A nanobody against a YdhG-like protein from Bacillota

The site on this YdhG-like domain-containing protein posed a problem of mixed chemistry. Aromatic rings and aliphatic side chains lay among lysines, aspartates and histidines, spread over strands, loops and helices. A binder had to cover greasy surface while leaving the neighbouring polar groups with partners or access to water.

The target sequence was: MVKTTYRTIQDYVQGCDEEYRGRIQDILSICRELVPDAEEKISWGLPTFLYHGYLVQVGQCKGYIGFYPGDDAIREFQEELASYKCTKTAIHLPLHEKLPLALIRRILIFCKEYNETHD

The starting binder, a nanobody of 124 residues, was: QVQLQESGGGLVQAGGSLRLSCATSTHTSRLFDMAWFRQAPGKEREFVAVLNSFRGLTDYANSVKNRFTISRDNAKNTVYLQMNSLKPEDTAVYYCAASTSPDTSTSPSEYDNWGQGTQVTVSS

Here is the predicted structure of the unmutated complex.
């Protein structure tokens, strides 16, 4: 089912297809800027940030970057996410479109504050 | 602290089915990984199935793959193990476990919340 072929987030990123690497690094950089105390690990095959619980996962998918901030965040931002494909837990960020970095930042701030007040 | 309570165990003939339930004291979407383990007499506790709460991904021990299914009902705060095509070697005490970390470990030592167990006995 899920397999982990990488031990670190750095190794995961180096194993990504070239066209994904910069985009994933941009998202990782925002996570590290906003939540410098977060624990980083690979969980269920993906880069994972933990901060007072689950914060976010991110990874390469076929044709898009999967951004997984959790269902509370997706519900909170549903109007701003209307132009993206979403599942209950995933936001699909198309590979050949500009990343919505300002929106990603706002979502991560929400997740950080949510975890701080619910832990 | 999470409280877990298993139910649904019993005696069943080989080839039969049972469904185990694990009621939790907290909303299942707030737990990281939920798992089933089992322990036969004289053996160590072994991994059966795991479900990741945040993405809904599942994994199974090879010995039960395609016969057992782990699932959840968030409205009822309950995780299930549907056991089909049961064999005498499935006889064991089955335990529900929950992790407060998003690890995908199949090791019992990675789980810090456990139920009391429910006996499953499969007669030949």
């Amino acid at each position: 089912m899920v397999k982990t072929t990488y031990r670190t987030i750095q190794d995961y990123v180096q194993g990504c297809d070239e066209e994904y690497r910069g985009r994933i690094q941009d998202i990782l950089s925002i996570c590290r800027e906003l939540v410098p105390d977060a624990e980083e690990k690979i969980s269920w095959g993906l880069p994972t940030f933990l901060y007072h619980g689950y914060l976010v996962q991110v990874g390469q998918c076929k044709g898009y970057i999967g951004f997984y901030p959790g269902d509370d965040a997706i519900r909170e931002f549903q109007e701003e996410l209307a132009s993206y494909k979403c599942t209950k837990t995933a936001i699909h960020l198309p590979l050949h479109e500009k990343l919505p970095l300002a929106l990603i930042r706002r979502i991560l701030i929400f997740c950080k504050e949510y975890n701080e007040t619910h832990d | 602290q999470v409280q877990l309570q298993e139910s649904g165990g019993g005696l069943v003939q080989a080839g039969g089915s049972l469904r185990l339930s694990c009621a939790t004291s907290t909303h299942t979407s707030r737990l990281f990984d939920m798992a089933w383990f089992r322990q036969a007499p004289g053996k160590e506790r072994e991994f059966v199935a795991v479900l990741n709460s945040f993405r809904g991904l599942t994994d199974y021990a090879n010995s039960v793959k395609n016969r057992f299914t782990i699932s959840r009902d968030n409205a009822k705060n309950t995780v299930y193990l549907q056991m089909n095509s049961l064999k005498p070697e499935d006889t064991a005490v089955y335990y529900c476990a929950a992790s407060t970390s998003p690890d995908t470990s199949t090791s019992p030592s990675e789980y810090d919340n456990w139920g009391q167990g429910t006996q499953v006995t499969v007669s030949s």

All structures and binding effects here were computed, and only experiments could confirm them. Numbering runs sequentially along each chain, without an antibody scheme. Each trial was compared with the parent sequence, meaning the best design up to that point.

Trial 1. Three mutations came together, V to K at position 50, L to Y at position 57 and P to W at position 102, and the modelled interface deteriorated sharply. In the parent sequence, V50 and L57 of CDR2 rested against target W44, while P102 of CDR3 touched target L50 and made a backbone hydrogen bond to target S43. The variant could not be placed reliably. Added charge or bulk may have disturbed these contacts, but no single mutation could be blamed.

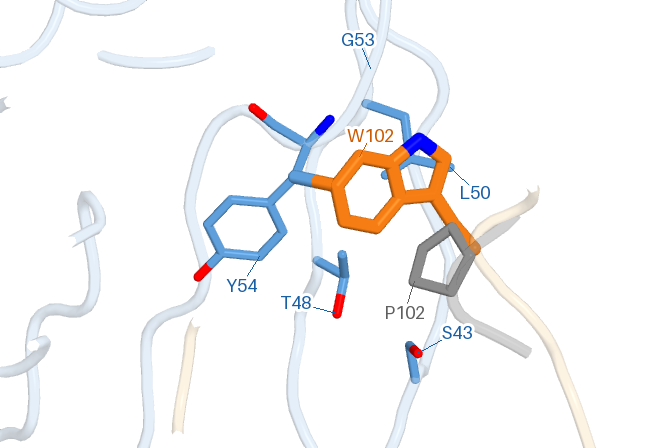
P to W at position 102, near target S43, L50 and Y54, with the old side chain gray, the new one orange and target residues blue. Only one of the repeated predictions is pictured each time, with dashes for its possible hydrogen bonds; some don't hold up in repeat predictions, and the text doesn't count them.

Trial 2. With F to L at position 32, F to I at position 54 and L to R at position 57, computed binding went far down. F32 of CDR1 had lain against target G53 and Y54, and F54 of CDR2 against that same tyrosine. No dependable binding mode emerged. Losing the flat rings could have mattered, as could putting a charge beside target W44.

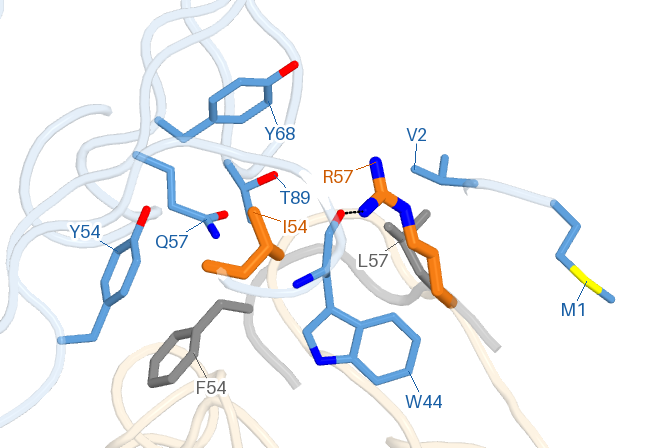
F to I at position 54 and L to R at position 57, with target W44, Y54, Q57 and Y68.

Trial 3. L to I at position 57 was predicted to be harmful, and left the binder's placement uncertain. Isoleucine is as greasy as leucine but branches closer to the backbone, so the contact with target W44 apparently depended on shape.

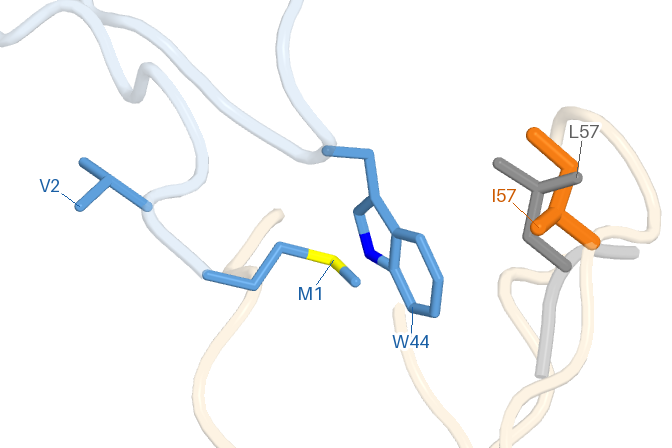
L to I at position 57, beside target M1, V2 and W44.

Trial 4. For T to L at position 104, the predicted effect was negative. This CDR3 threonine had only grazed target W44. The larger leucine gave no trustworthy complex, and so faint an original contact did not explain why.

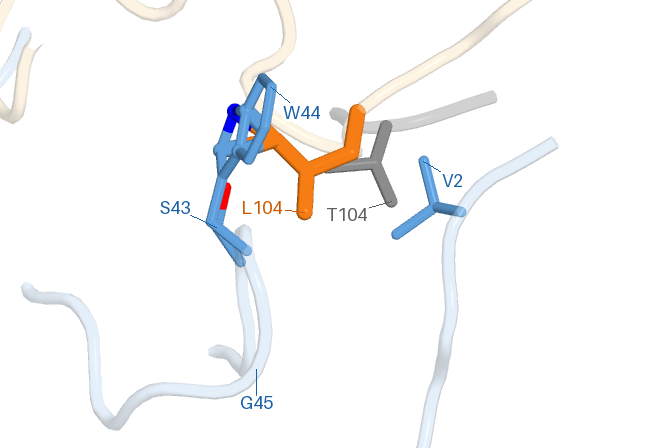
T to L at position 104, near target S43, W44 and G45.

Trial 5. L to K at position 57 sent computed binding steeply down, with no settled arrangement of the two proteins. A flexible, charged side chain was probably a poor substitute for leucine's compact fit against target W44.

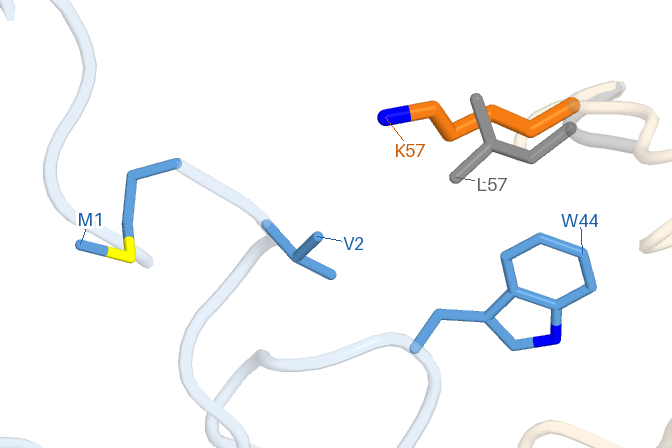
L to K at position 57, with target M1, V2 and W44.

Trial 6. The modelled interface deteriorated with L to M at position 57, and the docking was again uncertain. Methionine kept the hydrophobic character but lacked the branch. Like isoleucine, it did less damage than lysine, suggesting that both greasiness and shape counted against target W44.

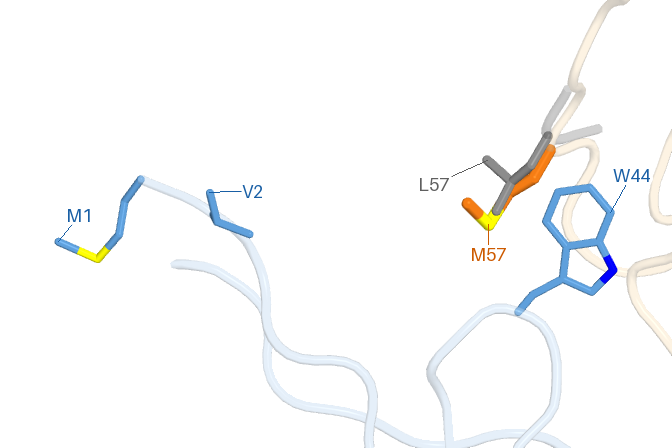
L to M at position 57, near target M1, V2 and W44.

Trial 7. R to K at position 55 was predicted to be very harmful. This CDR2 arginine had hydrogen-bonded to the backbone of target W44 and to Q57, while lying against L46 and Y68. Lysine kept the charge, yet yielded no reliable complex. The site seemed to need arginine's reach and its flat guanidinium group, which can donate hydrogen bonds in several directions.

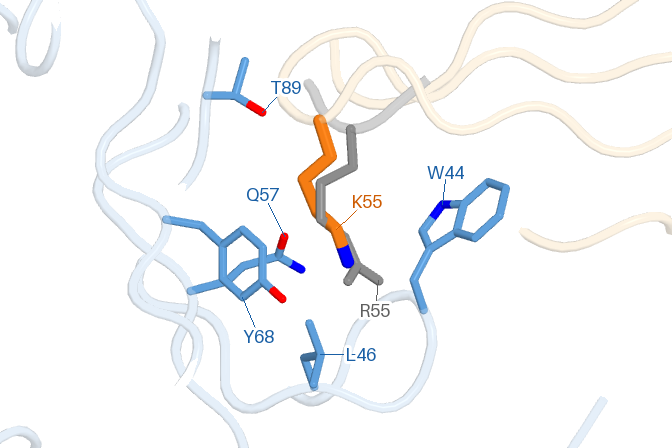
R to K at position 55, among target W44, L46, Q57 and Y68.

Trial 8. V to S at position 50 had a strongly negative predicted effect. Valine had offered a nonpolar surface to target W44, which the small, polar serine presumably could not supply. The variant's position on the target remained unresolved.

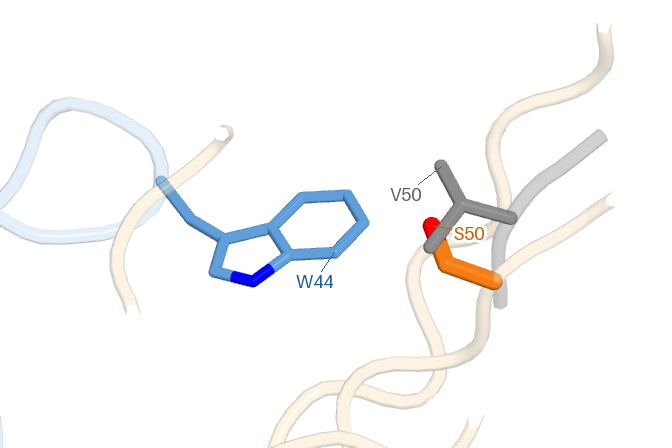
V to S at position 50, beside target W44.

Trial 9. With D to G at position 103, the modelled interface improved. The CDR3 aspartate had formed a salt bridge with target K41, whereas glycine made no lasting contact. Binder P102 also lost its hydrogen bond to target S43, but binder S105 gained one to target W44. Glycine may have let the loop settle more comfortably, and exposed salt bridges often contribute little. This variant became the parent sequence.

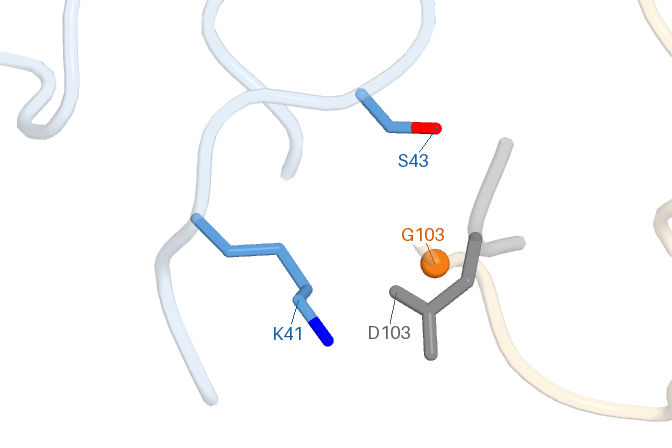
D to G at position 103, near target K41 and S43.

Trial 10. Computed binding fell a long way with R to N at position 55. Asparagine still hydrogen-bonded to target Q57 and touched Y68, but lost the contacts with L46 and the W44 backbone. Binder T104 now lay against target W44 and hydrogen-bonded to it, while binder S105 let go. The shorter side chain apparently could not span the site as arginine had.

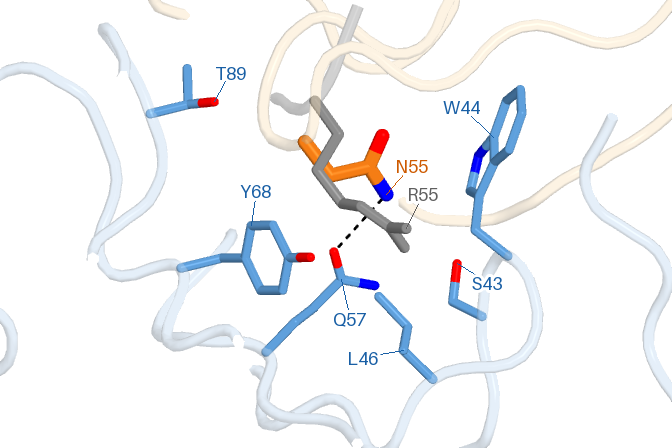
R to N at position 55, with target W44, L46, Q57 and Y68.

Trial 11. R to L at position 30 was predicted to be harmful. The CDR1 arginine had donated a hydrogen bond to the backbone of target H118, which leucine's side chain cannot do. Leucine found no steady partner, and the bond from binder S105 to target W44 also disappeared. This edge of the site seemed to suit a long polar residue.

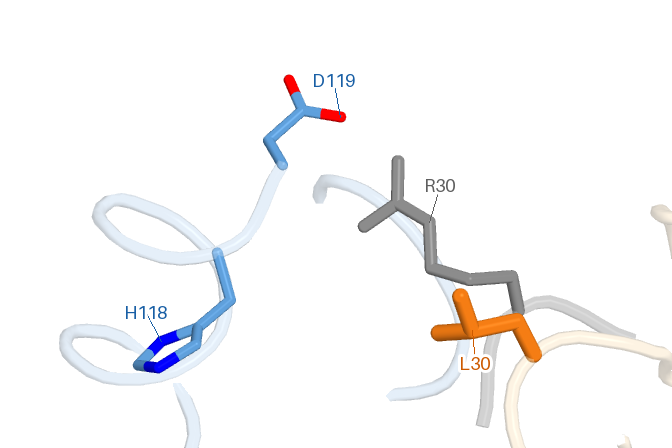
R to L at position 30, near target H118 and D119.

Trial 12. T to R at position 28, T to I at position 100 and S to A at position 101 together raised computed binding greatly. None of the old residues had held a steady target contact. In CDR1, R28 now lay along target H118 and D119, forming a salt bridge with the latter. In CDR3, I100 covered target L50 and G53, while A101 nestled against K41, L50 and Y54 and made a backbone hydrogen bond to K41.

The binder also shifted. Its R30 gained a salt bridge with target D72, and its D33 met target Y54 and hydrogen-bonded to it. Meanwhile, binder F32 left target Y54, and binder P102 left target K41 and L50. Better charge pairing and nonpolar coverage plausibly both helped, though their shares could not be separated. All three mutations passed into the parent sequence.

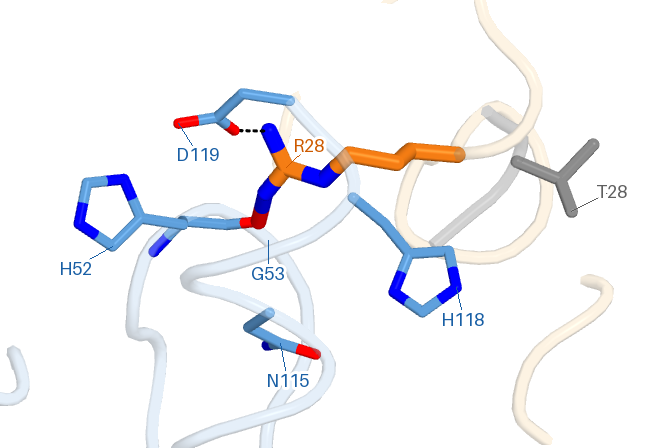
T to R at position 28, near target N115, H118 and D119, with the old binder laid onto the new pose.

Trial 13. The modelled interface deteriorated badly with L to Y at position 31. This CDR1 leucine had rested against target Y114, its backbone hydrogen-bonded to the backbone of target Y54. Tyrosine gave no credible placement, perhaps because its larger ring crowded that close approach.

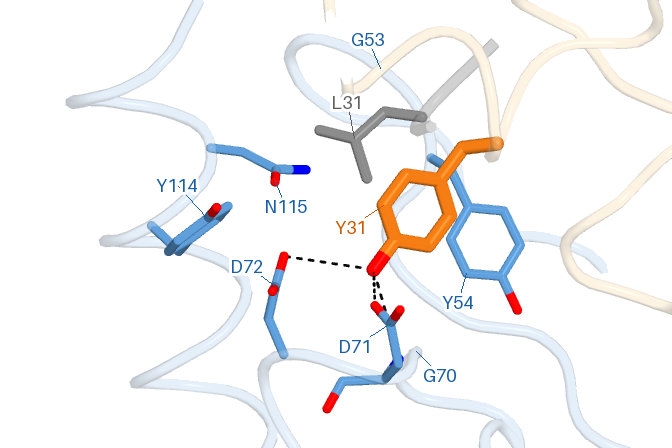
L to Y at position 31, among target G53, Y54, Y114 and N115.

Trial 14. The predicted effect of R to K at position 28, L to S at position 57 and P to I at position 102 was strongly negative. R28 had paired with target D119 and L57 had touched target W44, while P102 no longer had a stable partner. The resulting complex was poorly defined. Earlier trials made the loss of leucine a suspect, but these mutations were not tested separately.

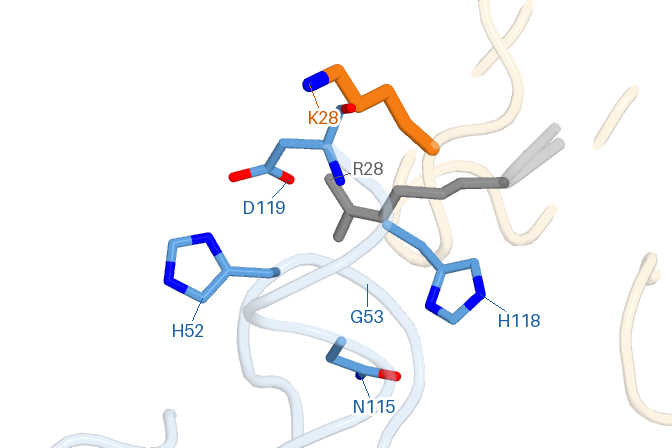
R to K at position 28, near target H118 and D119, with the variant laid onto the earlier design's pose.

Trial 15. T to S at position 26 brought computed binding down heavily, although neither residue had a steady target contact in CDR1. The binder moved, gaining hydrogen bonds from its S29 to target D72, its F54 backbone to target T89 and its P102 backbone to target K41. It lost the salt bridge from R30 to target D72 and the contacts of D33 with target Y54. The missing methyl group may have helped shape CDR1, but the contacts did not establish that.

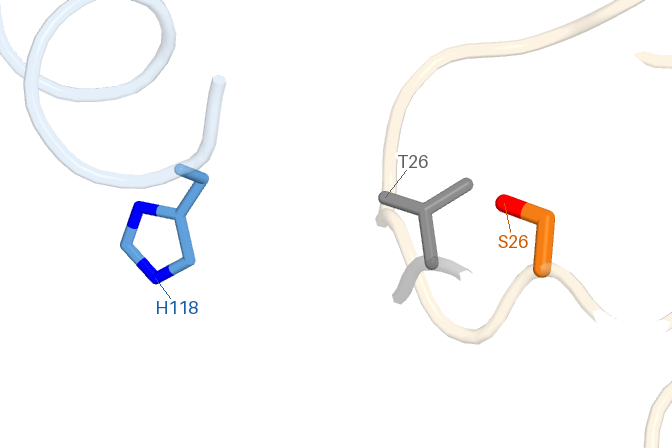
T to S at position 26, with target H118.

Trial 16. R to E at position 55 was predicted to be severely harmful, and no convincing complex formed. Arginine had bonded to the backbone of target W44 and lain against L46, Q57 and Y68. Glutamate is shorter, oppositely charged and unable to donate that hydrogen bond, consistent with a need for arginine's geometry and donor groups.

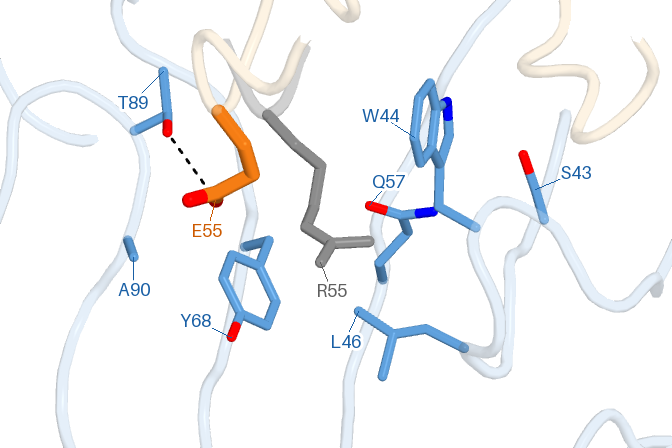
R to E at position 55, among target W44, L46, Q57 and Y68.

The best design came from trial 12 and carried R28, I100, A101 and G103. Its interface was confidently modelled, and its predicted binding far exceeded that of the start.

Its sequence was: QVQLQESGGGLVQAGGSLRLSCATSTHRSRLFDMAWFRQAPGKEREFVAVLNSFRGLTDYANSVKNRFTISRDNAKNTVYLQMNSLKPEDTAVYYCAASIAPGTSTSPSEYDNWGQGTQVTVSS

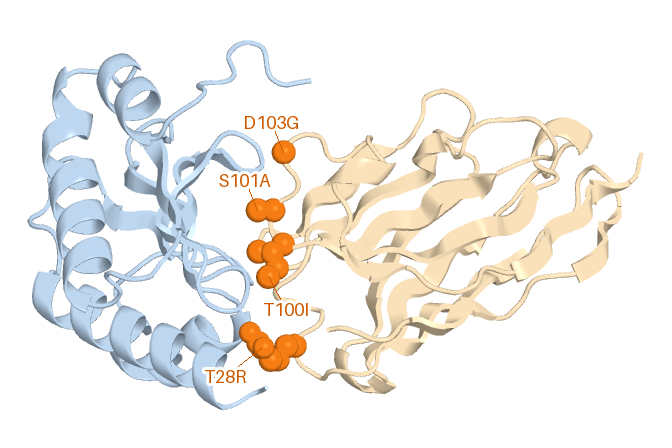
The whole final complex, with the target pale blue, the binder pale orange and side chains that differ from the start as orange spheres.

The predictions favored a close nonpolar fit around target W44, supplied by binder V50 and L57, with R55 reaching the tryptophan's backbone. Around target Y54, the favored design placed hydrogen bonds from D33, N52 and the L31 backbone, while the ring of F54 also extended to target Y68, P69 and G70. Nonpolar I100 and A101 covered target L50, with glycine preferred to aspartate at binder position 103. At the acidic edge, binder R28 paired with target D119, and R30 with D71 and D72.

The predictions argued against polar residues at binder positions 50 and 57, a bulky ring at 31, and leucine at 30 or 104. Even conservative replacements of T26, R55 and L57 were disfavored, so the models called for matching side-chain shape as well as charge and greasiness.